# Refining a nanobody against a CENP-V/GFA domain protein

A proline on one of the target's strands lay cradled by side chains from the starting nanobody's CDR1, CDR2 and framework. The target was a CENP-V/GFA domain-containing protein from Caulobacterales, and the site also included a hydrophobic patch and an acidic loop. All structures and binding effects were modelled in silico, and none was measured.

Target sequence: MATHQGGCQCGQVRYTVEVELDNLITCNCSRCGKLGSILAFAPASAFTLQQGGEALTEYRFNTHKISHLFCQTCGIESFGRGVGPGGAEMAAINVRCLDDVDVFALKPHQFDGKSR

Starting nanobody: DVQLVESGGGLVQAGGSLRVSCAASGRTSSIKIMGWFRQAPGKEREFVAAIYTNYPMSYYADSVKGRFTISRDSAKNTVYLQMNSLKPEDTAVYYCAADKYLFGLGSGDPKDVDYWGQGTQVTVSS

Co-folded model of the target and the binder:
């Protein structure tokens, strides 16, 4: 388990997260498919927003339970929030936005979000 | 791929205790979360408890908090559910579940679970 740092393009949103990058997904749901994000998931307790909470704009669609968070300045959705086990909060990490990640070396799995 | 085998179910009086276990075999290194769902007759399968394989956290449905404890033996790839203070409404088939992603167990939606066991019957008599 490694600690990664990440954030948006302009630098206003910054965070750290403990997460493994071995079970990555790309999702075909209506937002994720257009965004092109590569996702890893971690419990909220493994995620620390270091700055830029005030720069985030929230977008919810469908069930209003999924919180898509993007930087109001540069538009980058570097992470989102969702519901984890027992109703606990979970972080959805866009691994494209992690520092020192070679995105071209990643091997994400295709996840059919439309059918679920 | 991954196989999950439950054991330890049975008949117990209300107020009693029972421990069920689930052994995972096969390609278990990909599993990120393990846990338990249960299904009473005529009802949907519902989340009971989950434990991460790589984080020191476990989670419980509100209906079982304080009565049930999930634990894991990583050397044996086995999870346990210790059920105390059992009630007749705990009567169900208990299914072991495992997920390579946090969706199924995390979402509470059984359709998102990657692997299921065959289930073990727990019956609590009044």
């Amino acid at each position: 388990m490694a600690t990664h740092q990440g954030g948006c393009q302009c630098g206003q949103v910054r965070y750290t997260v403990e997460v493994e990058l071995d079970n990555l997904i790309t999702c075909n749901c209506s937002r994720c498919g257009k965004l092109g994000s590569i996702l890893a998931f971690a419990p909220a307790s493994a995620f620390t927003l270091q700055q830029g909470g005030e720069a985030l704009t929230e977008y919810r669609f469908n069930t209003h339970k999924i919180s898509h968070l993007f930087c109001q300045t540069c538009g980058i959705e570097s992470f989102g929030r969702g519901v984890g086990p027992g109703g606990a909060e979970m972080a959805a990490i866009n691994v494209r936005c992690l520092d020192d990640v070679d995105v071209f070396a990643l091997k994400p799995h295709q996840f059919d979000g439309k059918s679920r | 791929d991954v196989q999950l085998v439950e054991s330890g179910g049975g008949l117990v009086q209300a107020g009693g205790s029972l421990r069920v276990s689930c052994a995972a075999s096969g390609r278990t290194s990909s599993i990120k979360i393990m846990g338990w769902f249960r299904q009473a007759p005529g009802k949907e399968r519902e989340f009971v408890a989950a434990i991460y394989t790589n984080y020191p956290m476990s989670y419980y449905a509100d209906s079982v908090k304080g009565r049930f404890t999930i634990s894991r033996d990583s050397a044996k790839n086995t999870v346990y559910l210790q059920m105390n203070s059992l009630k007749p409404e705990d009567t169900a088939v208990y299914y072991c579940a495992a997920d390579k992603y946090l969706f199924g167990l995390g979402s509470g939606d059984p359709k998102d679970v990657d692997y299921w066991g065959q289930g073990t019957q727990v019956t609590v008599s009044s």

Residues are numbered sequentially along each chain, without an antibody numbering scheme. Each round introduced mutations into the incumbent, the best nanobody up to that point.

1. N54Y in CDR2 was paired with F103I in CDR3. N54 had touched target M1 and hydrogen-bonded to target E20, while F103 lay on the target's hydrophobic patch of I25, F41 and F111. The predicted effect was neutral, and the starting design stayed. Y54 rested against M1 and E20 without the hydrogen bond, and the smaller I103 reached only F111. The mutations may each have been tolerated, or their effects may have cancelled.

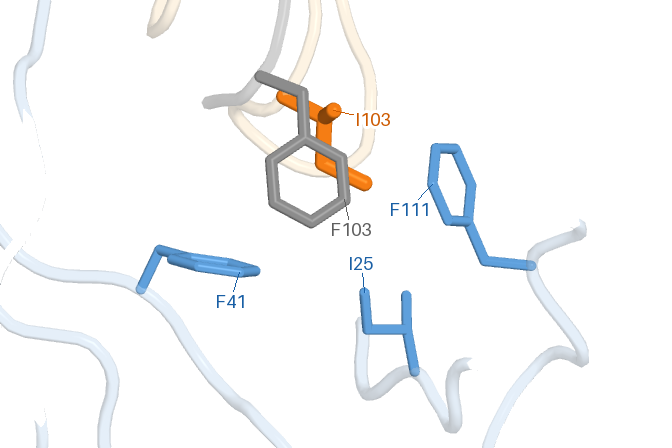
F103I is shown beside target I25, F41 and F111, with the old side chain gray, the new one orange and target residues blue. Dashes in these pictures mark polar contacts in a single prediction; the text follows the consensus of the predictions, so the two can differ.

2. G106A added a methyl group to a CDR3 glycine that grazed target V83, G84 and P85. The variant matched the incumbent in silico and was not kept. A106 reached target M90, but binder I33 and Y52 lost contact with target P85, so packing gained in one place may have been paid for in another.

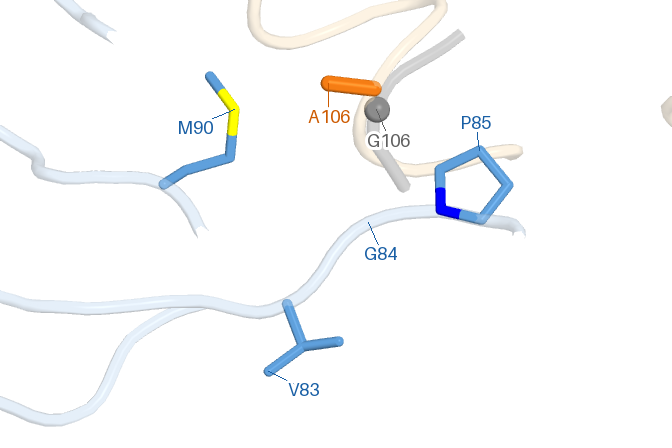
G106A is shown with target V83, G84, P85 and M90.

3. S107D placed a negative charge in CDR3, where serine had only brushed target V83. The variant was predicted to bind more weakly and was dropped. It could not be positioned reliably, leaving no contacts to explain the loss, although a carboxylate is generally costly to shield from water beside a nonpolar group.

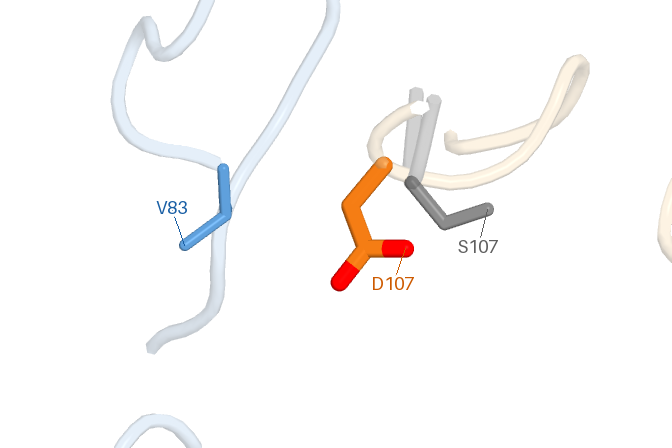
S107D is overlaid on the incumbent's pose near target V83.

4. Y52H changed a CDR2 tyrosine lying against target P43 and P85, and S107R changed the serine near target V83. The pair underperformed badly in silico and was discarded. No dependable binding geometry emerged. A smaller, more polar ring may have covered the prolines poorly, or arginine may have been too bulky for its position.

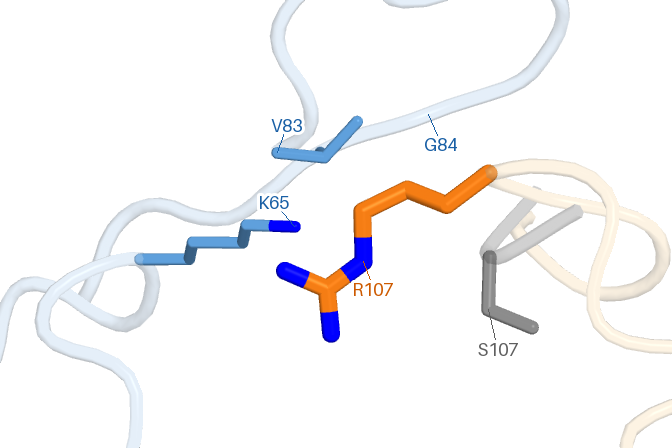
S107R is overlaid on the incumbent's pose beside target K65, V83 and G84.

5. K32Y was combined with Y59N. In CDR1, K32 had formed salt bridges with target E20 and D22 and touched target N23; in CDR2, Y59 had covered target P85 and A88. The predicted effect was negative, so the incumbent stood. The variant's placement was uncertain, and the loss of either charge pairing or aromatic packing could have been responsible.

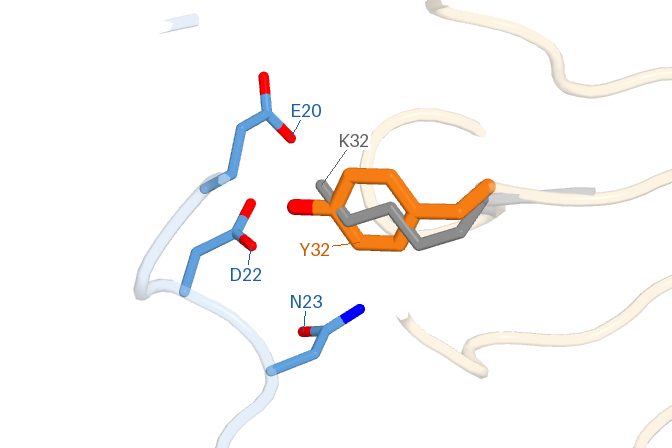
K32Y is overlaid on the incumbent's pose with target E20, D22 and N23.

6. Y55F and L105W came together. Y55 in CDR2 had nestled among target M1, E18, P43 and A46 and hydrogen-bonded to the E18 backbone, whereas L105 in CDR3 scarcely met target P85. This variant underperformed in silico and was set aside. With no trustworthy model of the complex, the missing hydroxyl and the added bulk both remained possible causes.

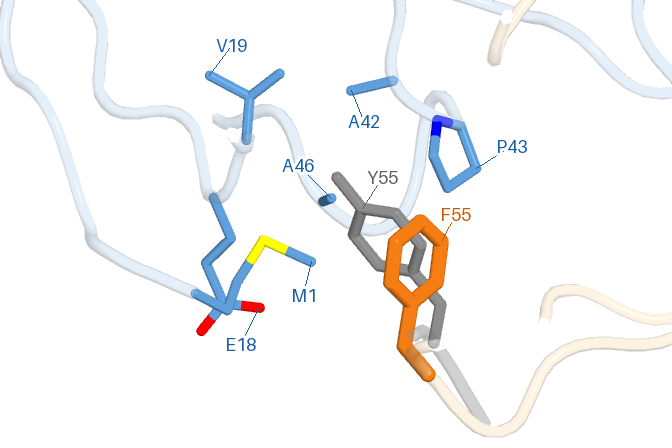
Y55F is overlaid on the incumbent's pose among target M1, E18, P43 and A46.

7. I33N in CDR1 and Y59L in CDR2 altered residues that cradled target P85, with Y59 also touching target A88. Predicted binding was much weaker, and neither mutation was retained. The nanobody found no well-defined position. A polar amide and a shorter, nonaromatic side chain plausibly made a poorer seat for the proline ring.

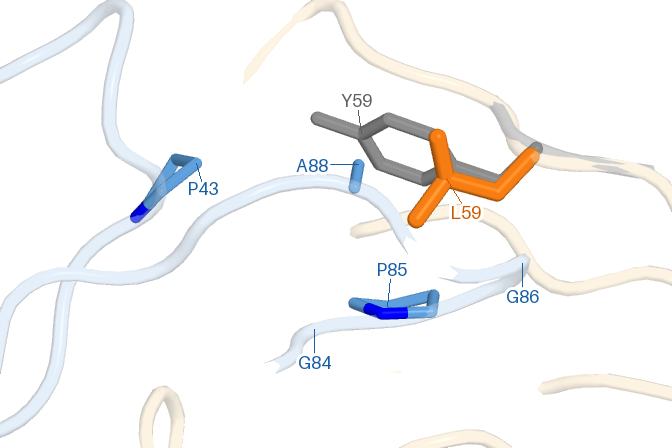
Y59L is overlaid on the incumbent's pose near target P43, P85 and A88.

8. Y52W enlarged the CDR2 aromatic residue that lay against target P43 and P85. The modelled interface improved greatly, and this variant became the incumbent. W52 kept P43 and exchanged P85 for target A42. Elsewhere, binder Y55 also reached A42, binder Y101 met target H109, and framework K65 hydrogen-bonded to the backbone of target G86, although some contacts, including that of binder I33 with P85, disappeared. The broader indole probably covered this nonpolar stretch of strand more fully than tyrosine had.

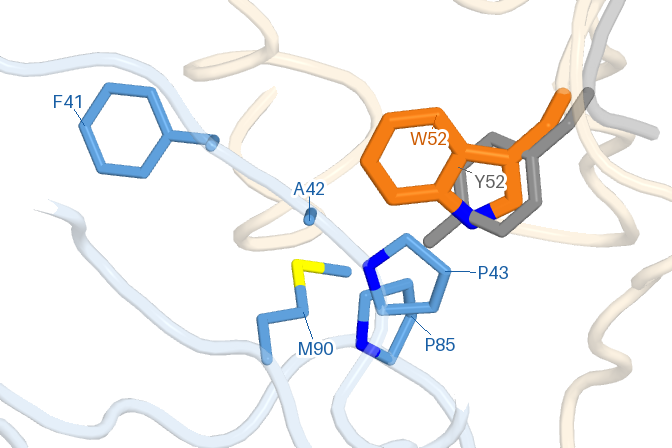
Y52W is shown with target F41, A42, P43, P85 and M90.

9. K32Y replaced the lysine paired with target E20 and D22, while G108L added a side chain to a CDR3 glycine at the edge of target P85. The predicted effect was strongly negative, and the incumbent remained. No reliable complex was obtained. Both variants carrying K32Y had now fared poorly, consistent with a need for the salt bridges, but leucine could also have strained CDR3.

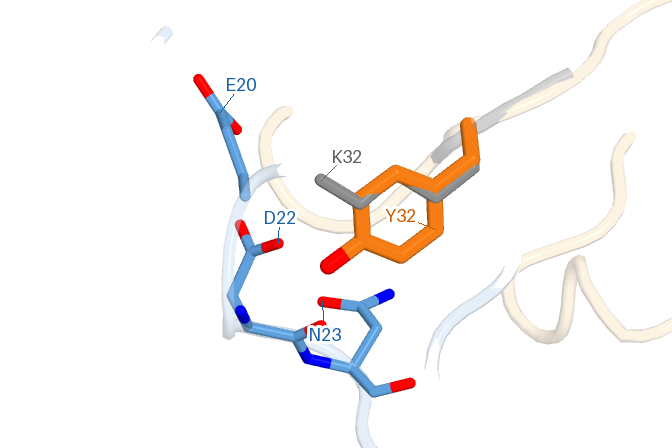
K32Y is superimposed on the incumbent's pose beside target E20, D22 and N23.

10. Y55F removed the hydroxyl directed at the backbone of target E18, and L105A shortened the leucine that skimmed target P85. The variant underperformed by a wide margin in silico and was rejected. Its contacts could not be assigned with confidence. Losses with both a large and a small residue at position 105 pointed toward the shared Y55F, without excluding a role for the leucine.

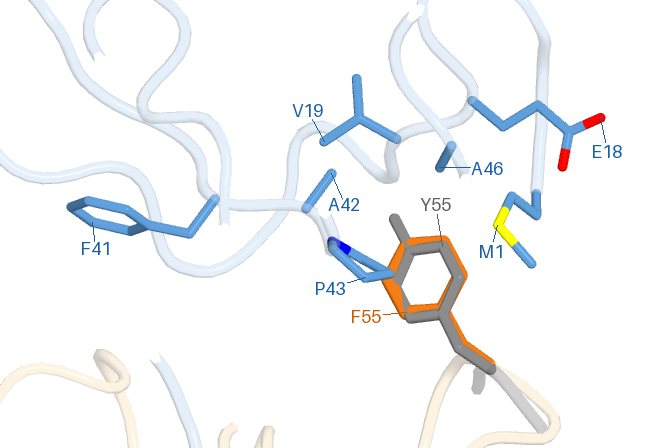
Y55F is shown among target M1, E18, A42, P43 and A46.

11. Y101T and F103Y changed neighbouring CDR3 aromatics. Y101 had rested on target N23, I25 and H109, and F103 on target I25, F41 and F111. The pair was predicted to bind far more weakly and went no further. The binding geometry was unresolved; threonine may have covered too little surface, or the new hydroxyl at position 103 may have suited the hydrophobic patch poorly.

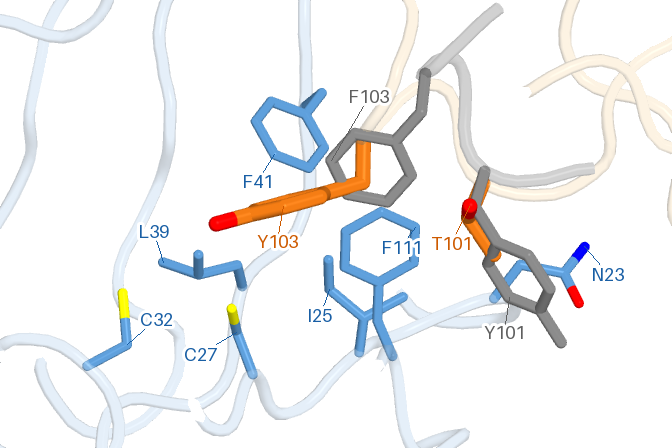
Y101T and F103Y are shown with target N23, I25, F41 and F111.

12. F103I changed the same phenylalanine on the hydrophobic patch, and D112P replaced a CDR3 aspartate that formed a salt bridge with target R116. The variant outperformed the incumbent in silico, and both mutations joined Y52W. I103 held target I25 and F111 but not F41, P112 only grazed R116, and binder K65 settled against target G86. These contacts did not readily explain the gain, which might have reflected a better loop shape arising from either mutation.

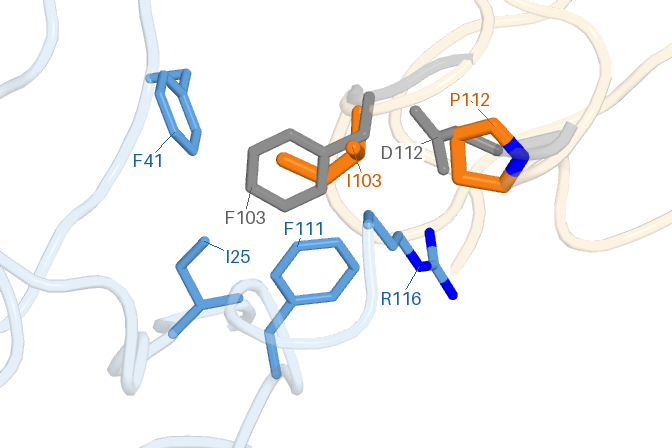
F103I and D112P are shown with target I25, F41, F111 and R116.

13. Y55F was made alone, at the tyrosine that touched target M1, E18, A42, P43 and A46 and bonded to the E18 backbone. The modelled interface deteriorated sharply, so tyrosine stayed. F55 preserved the packing except at A42, but could not form the hydrogen bond. Since the side chains differ only by a hydroxyl, that bond was probably an important anchor, and its loss likely contributed in rounds 6 and 10.

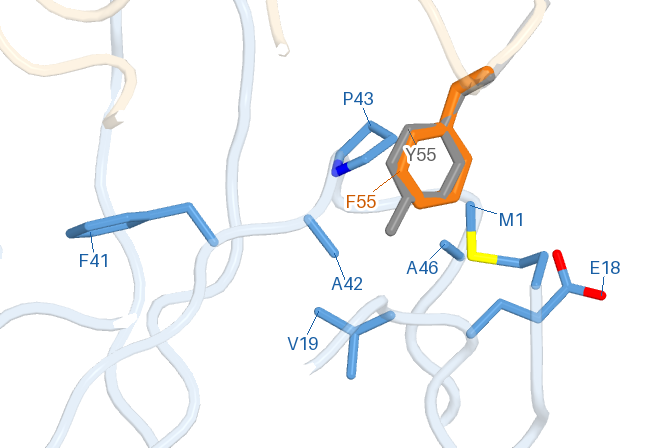
Y55F is shown against target M1, E18, V19, A42, P43 and A46.

14. M57E changed a CDR2 methionine lying on target P43, while P112D restored aspartate where proline had brushed target R116. Predicted binding was essentially unchanged, and the incumbent kept its place. E57 still touched P43 and added a hydrogen bond to target S45, and D112 regained its salt bridge. These polar interactions may have repaid little more than the cost of displacing water.

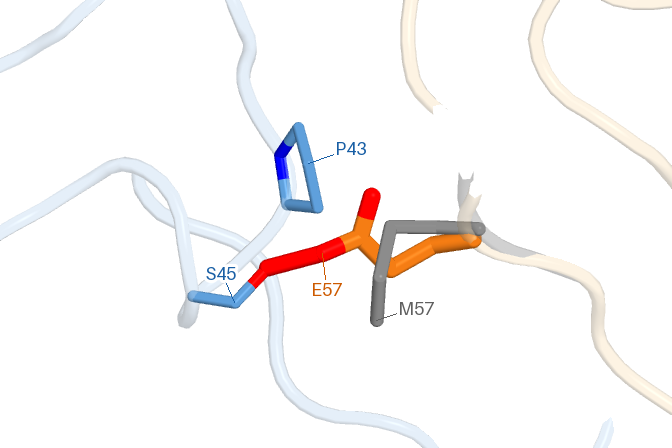
M57E is shown with target P43 and S45.

15. Y55R replaced the tyrosine bonded to target E18, and K100Q changed a CDR3 residue whose backbone hydrogen-bonded to target N23. The predicted effect was large and negative, and both were discarded. Q100 kept its backbone bond. R55 still bonded to the E18 backbone but packed only against target M1 and P43, and the nanobody shifted, drawing W52 off target F41 and Y59 off target M90. A hydrogen bond at position 55 therefore seemed insufficient without the ring, though K100Q may have contributed.

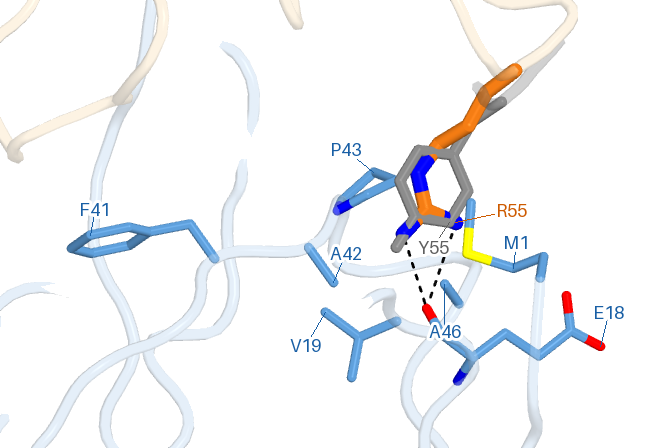
Y55R is shown among target M1, E18, A42, P43 and A46.

16. N54E and Y59D introduced acids into CDR2. N54 had contacted target M1 and E20, and Y59 had spanned target P85, A88 and M90. The variant underperformed severely in silico and was dropped. E54 lost the hydrogen bond to E20 and sat near the like charge of target D22, while D59 retained only A88. The nanobody moved, breaking its K32 salt bridge to E20. Repulsion and lost aromatic packing were both plausible causes.

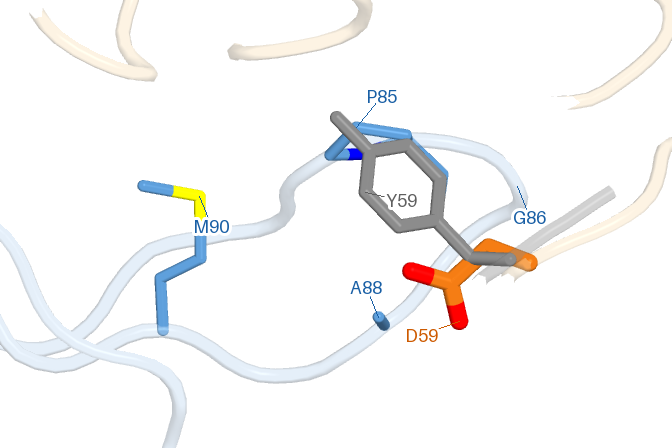
Y59D is shown with target P85, G86, A88 and M90.

17. Y55M and Y59R exchanged CDR2 tyrosines for flexible side chains, the former beside target E18 and P43, the latter over target P85, A88 and M90. Much weaker binding was predicted, leaving the incumbent in place. No credible arrangement of the complex emerged. Methionine could not supply the hydroxyl implicated in round 13, so the separate effect of R59 remained unknown.

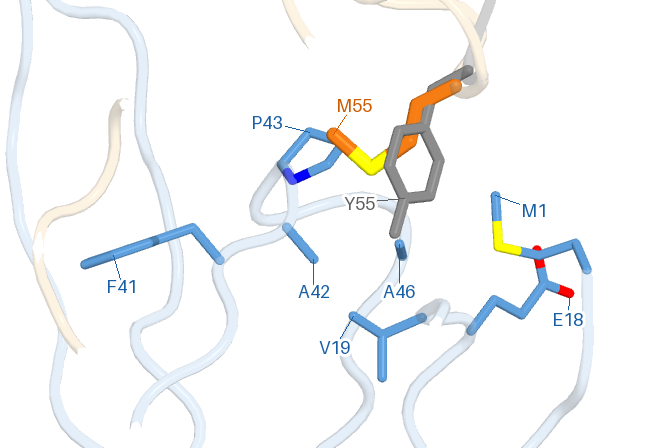
Y55M is overlaid on the incumbent's pose among target M1, E18, P43 and A46.

18. N54K replaced the asparagine that touched target M1 and hydrogen-bonded to target E20, and P112D replaced the proline near target R116. The variant was predicted to bind more tightly and became the incumbent. K54 lay along M1 and E20 and formed a salt bridge with the latter, while D112 paired with R116 and touched target F111. Lysine plausibly complemented the acidic loop, consistent with the neutral variant bearing Y54 and the poor one bearing E54, although its contribution was not isolated.

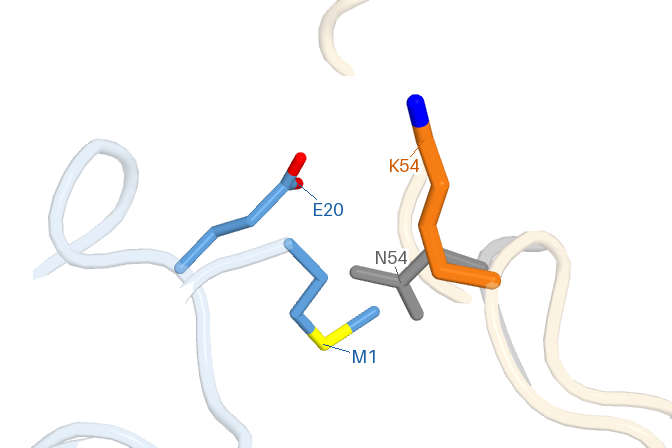
N54K is shown with target M1 and E20.

The design from round 18 was the best overall. It carried Y52W, N54K and F103I, with position 112 back at its original aspartate. It far outperformed the starting nanobody in silico, and its interface was modelled with confidence.

Final nanobody: DVQLVESGGGLVQAGGSLRVSCAASGRTSSIKIMGWFRQAPGKEREFVAAIWTKYPMSYYADSVKGRFTISRDSAKNTVYLQMNSLKPEDTAVYYCAADKYLIGLGSGDPKDVDYWGQGTQVTVSS

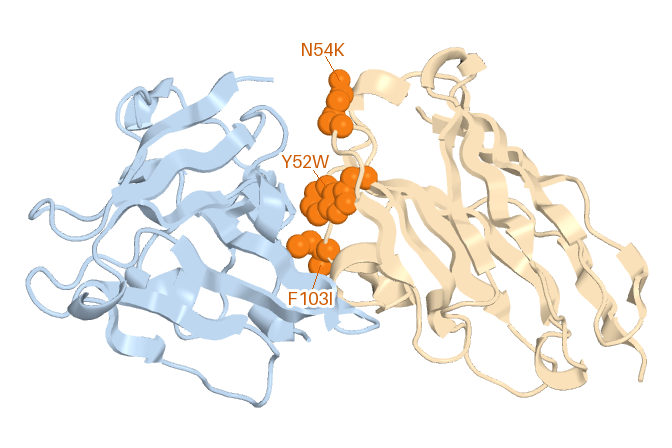
The final complex is shown with the target pale blue, the binder pale orange and the side chains that differ from the start as orange spheres.

The predictions favored an aromatic CDR2 laid across the target's strands. The clearest evidence, from single mutations, supported tryptophan at binder position 52, which finally covered target F41, A42, P43 and M90, and tyrosine at 55, which combined ring packing with a hydrogen bond to the target E18 backbone. Evidence from paired mutations was less direct. It supported tyrosine at 59 over target P85, lysines at 32 and 54 facing the target's acidic loop, and tyrosine at 101 with a nonpolar residue such as isoleucine at 103 around target I25. Aspartate at 112 paired with target R116, although proline was also accommodated.

The predictions weighed most clearly against removing the hydroxyl of binder Y55 or placing aspartate at 107. They also disfavored combinations that brought an acid to position 54, removed the charge at 32, or gave up the aromatic rings at 59 or 101.